Biochemist: The target is the formate dehydrogenase F4B subunit from Alphaproteobacteria: MSEKAPEIDRFLALVAAAQAGDGRLTTIQAGLLVAAELGIAHDSRSFARRLGIAHSLVLRELNALTERNGVIEIVKRDPKTMRMHYTLPPASRRKHGRQSASH

The starting nanobody is: DVQLVESGGGLVQAGGSLRLSCAASGFTSGFGWMYWGRQAPGKGREWVSGINVNDGSTYYASSVKGRFTISRDNAKNTLYLQMNNLKPEDTALYYCATYRFSSDPSERPGYYWGQGTQVTVSS

Where do they meet?

Structural biologist: Every structure and outcome here is predicted rather than measured. Numbering runs sequentially along each chain, without an antibody scheme. The binder's CDR3 loop covers a largely helical target patch including Ile8, Leu12, Val15, Ile28 and Leu51, bordered by Asp9, Gln19 and Glu61. Its CDR2 meets the target loop at Gly52.

Biochemist: The first step gives the binder phenylalanine in place of both Tyr99 and Tyr111, and threonine in place of Ser103. What happens?

Structural biologist: The tyrosines hydrogen-bond to the target's Leu51 backbone and Asp9, respectively, and the serine to Glu61. The combination is predicted to destabilize the complex. All three replacements pack without those bonds, which probably matters.

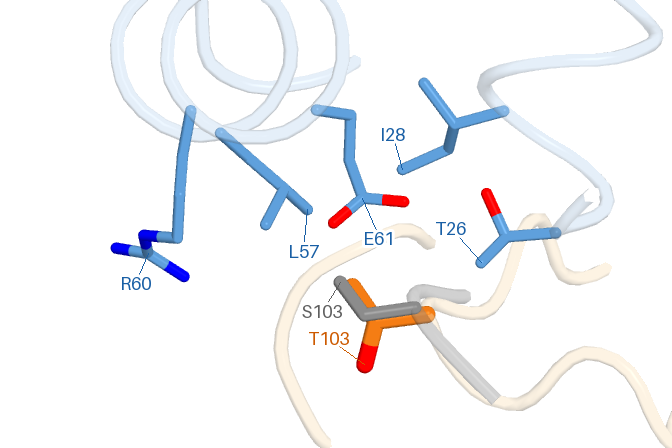
Threonine (orange) in place of Ser103 (gray), near target Leu57 and Glu61 (blue). Only one of the repeated predictions is pictured each time, with dashes for its possible hydrogen bonds; the text follows the consensus of the predictions, so the two can differ.

Biochemist: And serine in place of Asn54, glutamine in place of Tyr59 and leucine in place of Arg108?

Structural biologist: The originals contact target Gly52, Lys4 and Gln19, respectively. This is computed to be unfavorable. No reliable pose emerges to show why.

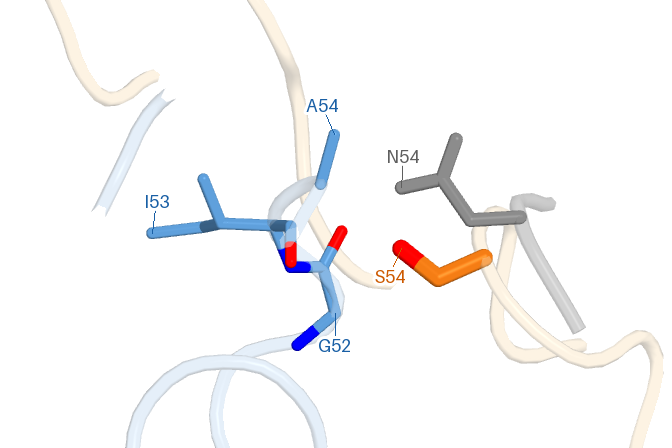
Serine in place of Asn54, near target Gly52.

Biochemist: What about aspartate in place of Pro105, tyrosine in place of Glu107 and asparagine in place of Arg108?

Structural biologist: The proline rests on target Arg24 and Thr26, while the others meet Gln19. The step is predicted to destabilize the complex greatly. Docking becomes uncertain, perhaps because CDR3 loses its shape.

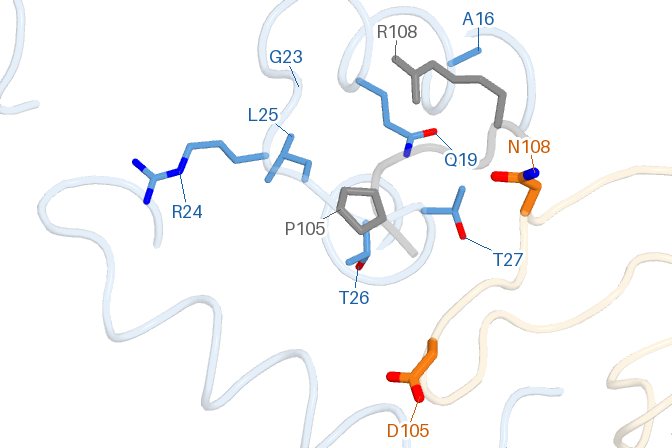
Aspartate in place of Pro105 and asparagine in place of Arg108, overlaid on the reference pose near target Gln19 and Arg24.

Biochemist: Tryptophan in place of Asn52, histidine in place of Phe101 and valine in place of Ser103?

Structural biologist: The asparagine grazes target Arg49 and Gly52, the phenylalanine fills a pocket including Leu12, Ile28 and Leu51, and the serine bonds to Glu61. The set is computed to be very unfavorable, with no dependable pose. Histidine may be too polar there, but it isn't tested alone.

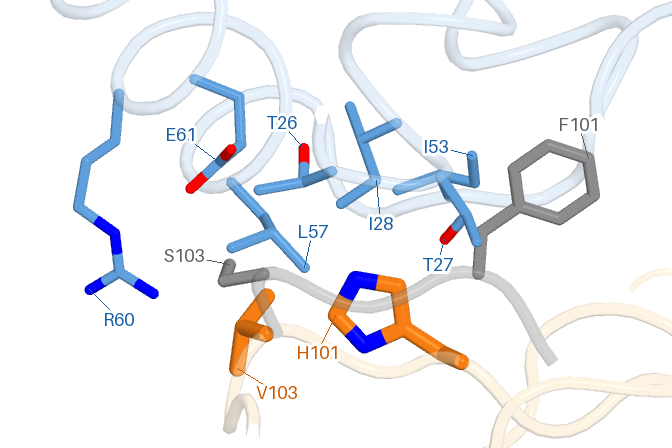
Histidine in place of Phe101 and valine in place of Ser103, overlaid on the reference pose near target Ile28 and Glu61.

Biochemist: How about tyrosine in place of Trp33?

Structural biologist: This CDR1 tryptophan skims the target from Arg49 to Gly52. The mutation is predicted to destabilize the complex. Tyrosine also makes only glancing contact, and binder Arg45 gains a salt bridge to target Asp9, so the contacts don't explain the loss.

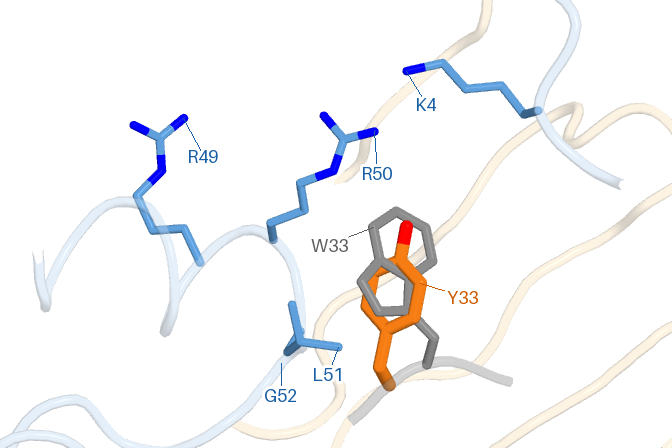
Tyrosine in place of Trp33, near target Arg50 and Leu51.

Biochemist: Valine in place of Pro109?

Structural biologist: The proline lies against target Leu12, Val15 and Ala16. The mutation is computed to be roughly neutral. Valine trades Ala16 for Thr27, apparently preserving enough nonpolar contact.

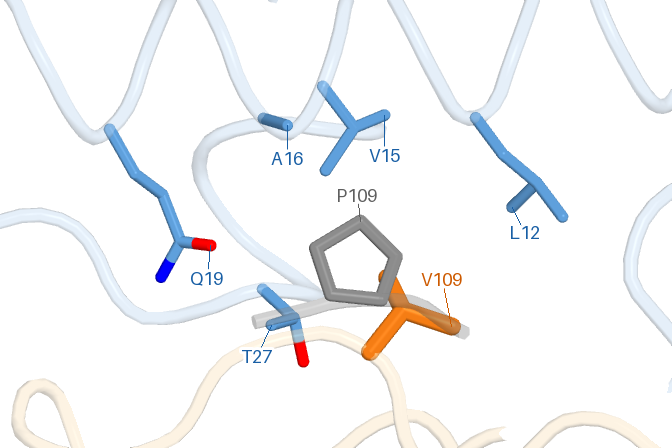
Valine in place of Pro109, near target Leu12 and Val15.

Biochemist: And isoleucine in place of Asn54?

Structural biologist: The asparagine bonds to the target's Gly52 backbone. Predicted stability hardly changes. Isoleucine packs there instead, and a new bond from binder Asn52 to the target's Arg49 backbone may compensate. The starting design remains our reference, the best so far.

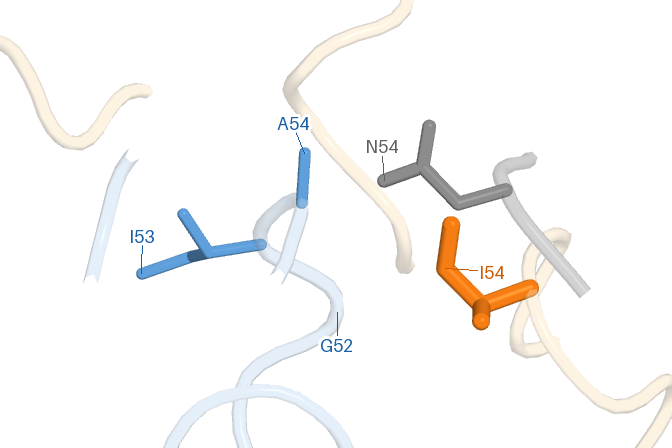
Isoleucine in place of Asn54, near target Gly52.

Biochemist: What of aspartate in place of Asn52, tyrosine in place of Phe101 and threonine in place of Ser102?

Structural biologist: The asparagine sits at the edge, the phenylalanine occupies the pocket, and the serine's backbone bonds to target Thr27. This is computed to be strongly unfavorable and leaves the pose unresolved. Burying tyrosine's hydroxyl could contribute.

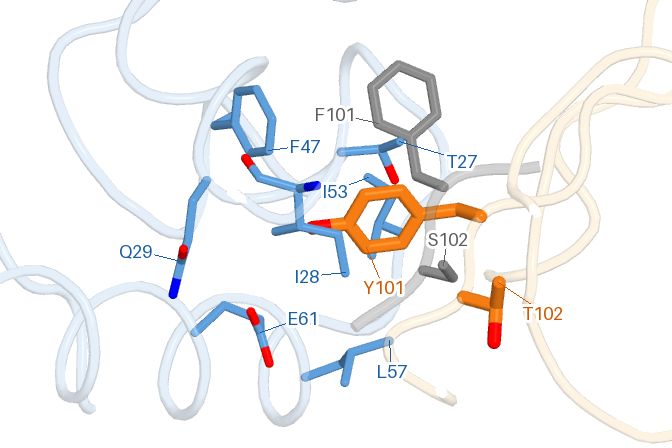
Tyrosine in place of Phe101 and threonine in place of Ser102, overlaid on the reference pose near target Thr27 and Ile28.

Biochemist: Glutamate in place of Ser29, leucine in place of Phe101 and arginine in place of Tyr111?

Structural biologist: The serine has no consistent partner, the phenylalanine fills the pocket, and the tyrosine contacts target Asp9 and Leu12. Together the mutations are predicted to stabilize the complex greatly, and this becomes the reference. Glutamate packs against target Leu57 and forms a salt bridge with Arg60. Arginine forms another with target Asp9 while still touching Leu12, and leucine keeps Thr27, Ile28 and Leu51. Paired charges around a hydrophobic core plausibly explain the gain, though no single mutation can be credited.

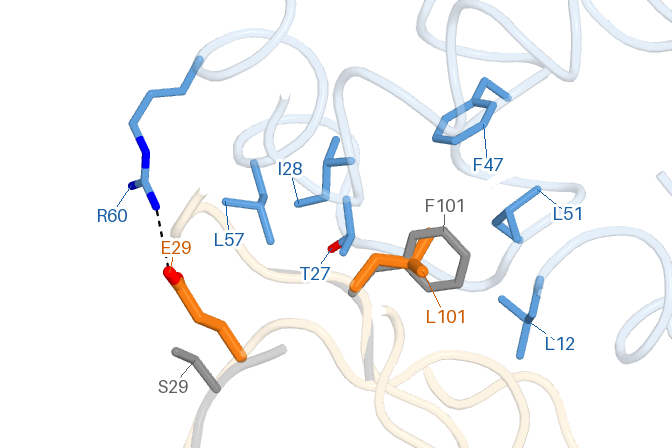
Leucine in place of Phe101 and glutamate in place of Ser29, near target Ile28 and Arg60.

Biochemist: Next, glutamine in place of Tyr99?

Structural biologist: The tyrosine covers target Ile8, Leu12 and Leu51 and bonds to the Leu51 backbone. The mutation is computed to be highly unfavorable. Glutamine only brushes the two leucines, and several contacts elsewhere disappear, suggesting that the ring helps seat the binder.

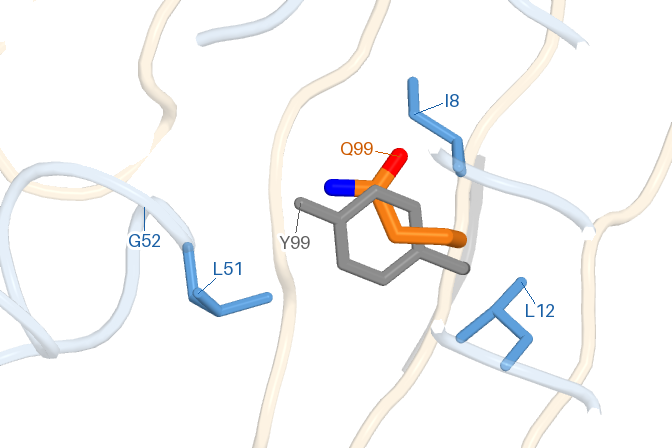
Glutamine in place of Tyr99, near target Leu12 and Leu51.

Biochemist: Valine in place of Glu29, aspartate in place of Pro105 and asparagine in place of Pro109?

Structural biologist: The glutamate pairs with target Arg60, and the prolines lie around Thr26 and Val15. The step is predicted to destabilize the complex severely. With no trustworthy pose, lost charge pairing and nonpolar packing are only suspects.

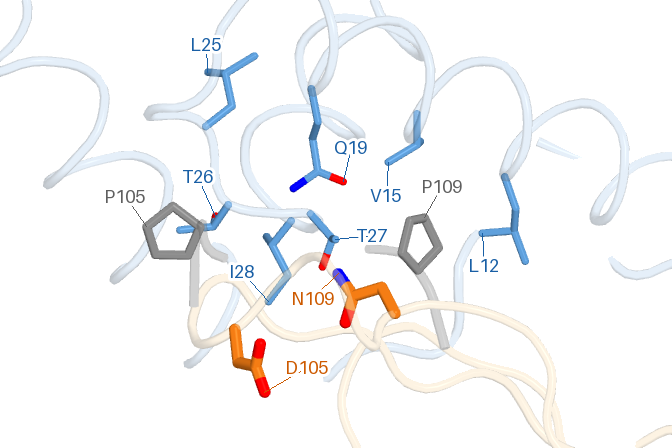
Asparagine in place of Pro109 and aspartate in place of Pro105, overlaid on the reference pose near target Val15 and Thr26.

Biochemist: What does tyrosine in place of Trp33 do in this reference?

Structural biologist: Here tryptophan bonds to the target's Arg50 backbone. The mutation is computed to be about neutral. Tyrosine bonds to the Arg49 backbone instead and packs against target Ser2, Leu51 and Gly52, seemingly an even trade in this background.

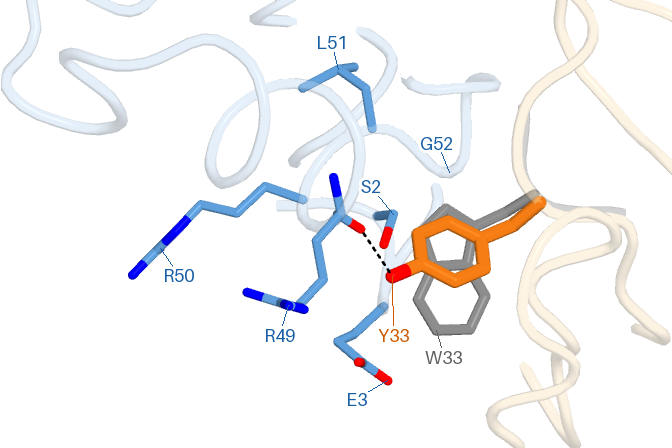
Tyrosine in place of Trp33, near target Ser2 and Arg49.

Biochemist: Leucine in place of Gly32, serine in place of Trp33 and phenylalanine in place of Tyr99?

Structural biologist: The glycine grazes target Leu51 to Ile53, and both aromatics bond to target backbone. This is predicted to destabilize the complex greatly. Phenylalanine retains the packing, but the other replacements scarcely engage. Both bonds and binder Glu29's salt bridge vanish, which likely contributes.

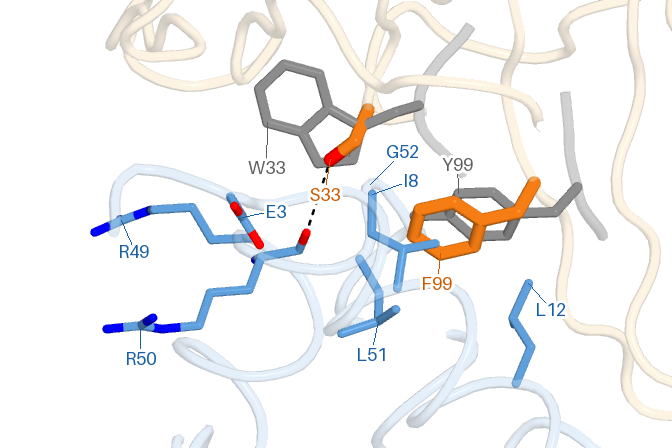
Phenylalanine in place of Tyr99 and serine in place of Trp33, near target Arg50 and Leu51.

Biochemist: And methionine in place of Gly32, alone?

Structural biologist: The glycine makes only that light contact. The mutation is computed to be very unfavorable. Methionine settles against target Leu51 and Ile53, while binder Tyr99 and Leu101 lose their hold on Leu51. The added bulk seems to displace them.

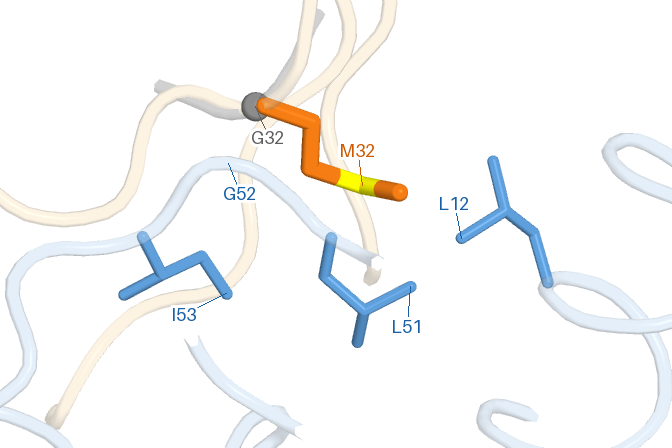
Methionine in place of Gly32, near target Leu51 and Ile53.

Biochemist: Threonine in place of Ser103, by itself?

Structural biologist: The serine bonds to target Glu61. Predicted stability stays about level. Threonine packs against target Leu57 and Glu61, perhaps offsetting the lost bond. That points toward the tyrosine mutations in the first step, although the background differs.

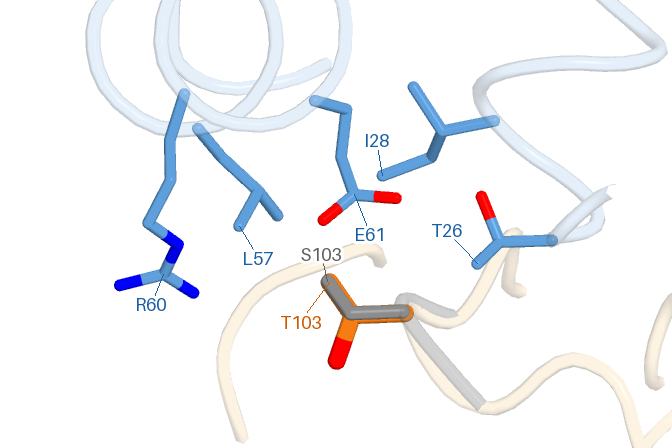
Threonine in place of Ser103, near target Leu57 and Glu61.

Biochemist: Phenylalanine in place of Tyr35, arginine in place of Asn54 and valine in place of Leu101?

Structural biologist: The tyrosine brushes target Ile8, the asparagine bonds to Gly52, and the leucine sits in the pocket. The trio is predicted to destabilize the complex sharply, with no clear docking. Valine may be too short, but its effect isn't isolated.

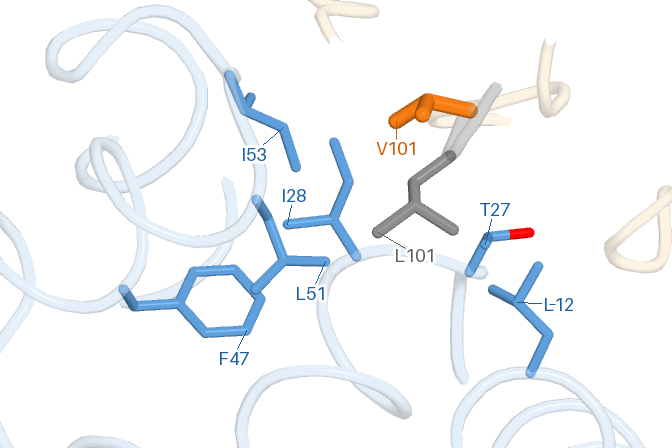
Valine in place of Leu101, near target Ile28 and Leu51.

Biochemist: Serine in place of Tyr35, threonine in place of Leu101 and glycine in place of Glu107?

Structural biologist: The first two meet target Ile8 and the pocket, and the glutamate's backbone bonds to Gln19. This is computed to be strongly unfavorable, and the pose is again uncertain. A polar pocket residue or a floppier loop might be responsible.

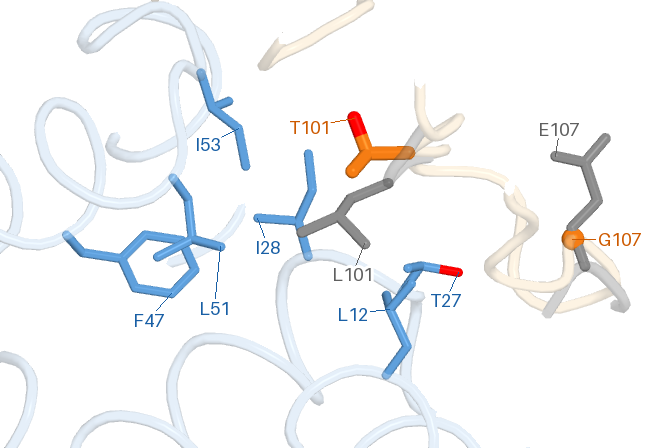
Threonine in place of Leu101 and glycine in place of Glu107, with target Ile28 and Leu51.

Biochemist: What about histidine in place of Tyr35?

Structural biologist: The tyrosine just reaches target Ile8. The mutation is computed to be essentially neutral. Histidine finds no lasting partner, so there is probably little to lose.

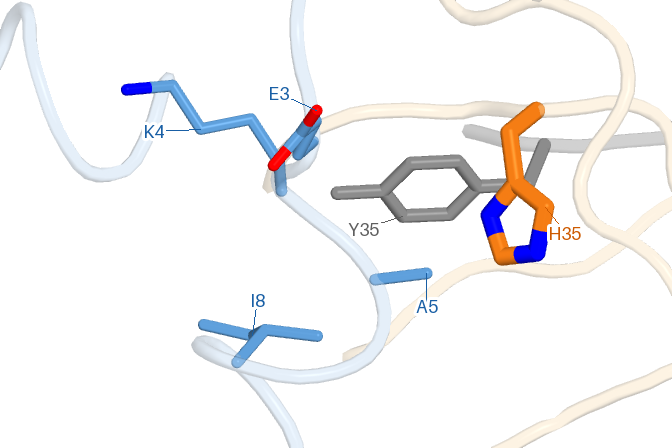
Histidine in place of Tyr35, near target Ile8.

Biochemist: And isoleucine in place of Trp33?

Structural biologist: The tryptophan bonds to the target's Arg50 backbone. This mutation is predicted to stabilize the complex and is carried forward. Isoleucine packs against target Leu51 and Gly52 and forms a backbone-to-backbone hydrogen bond with Leu51, while binder Trp47 gains contact with target Ser2. A compact hydrophobic side chain may let the backbones approach.

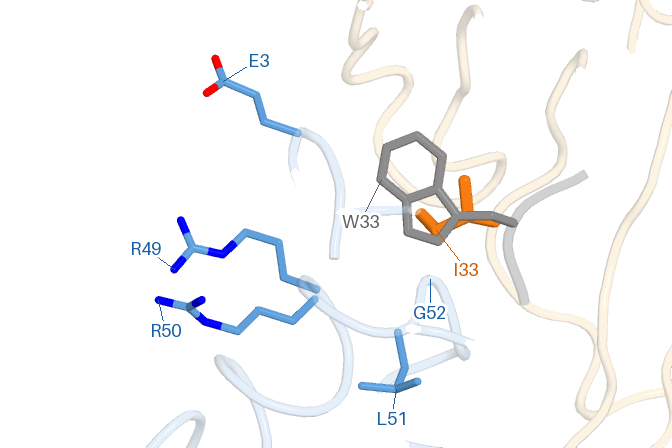
Isoleucine in place of Trp33, near target Leu51 and Gly52.

Biochemist: Which design is best overall?

Structural biologist: The one carrying Glu29, Ile33, Leu101 and Arg111, computed to be far more favorable than the start: DVQLVESGGGLVQAGGSLRLSCAASGFTEGFGIMYWGRQAPGKGREWVSGINVNDGSTYYASSVKGRFTISRDNAKNTLYLQMNNLKPEDTALYYCATYRLSSDPSERPGRYWGQGTQVTVSS

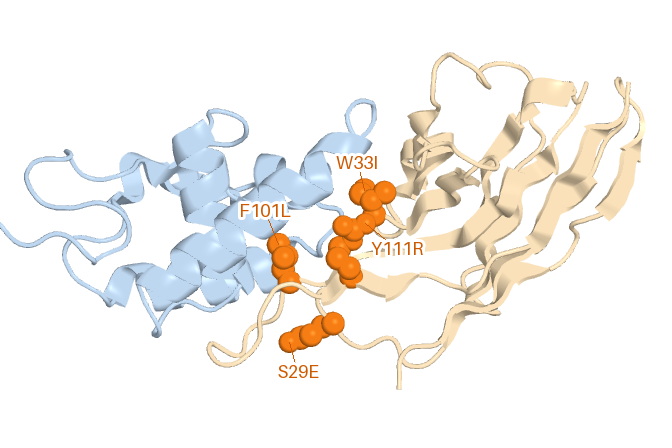
The final complex, with the target pale blue, the binder pale orange and the mutated side chains as orange spheres.

Biochemist: So what does this target want from a binder?

Structural biologist: The predictions favor a hydrophobic center: binder Tyr99 over target Ile8, Leu12 and Leu51, Leu101 against target Ile28, and proline or valine at 109. They also favor hydrogen bonds to target backbone, as binder Ile33, Tyr99 and Ser102 provide. At the rim, the favored design pairs an acid at binder position 29 with target Arg60 and a base at 111 with target Asp9, though these arrive together with Leu101.

Binder positions 35, 54 and 103 each tolerate a substitution. The predictions argue against bulk at 32 and against losing the ring at 99. Polar or shorter residues at 101 and aspartate at 105 also look risky, although they appear only alongside other mutations.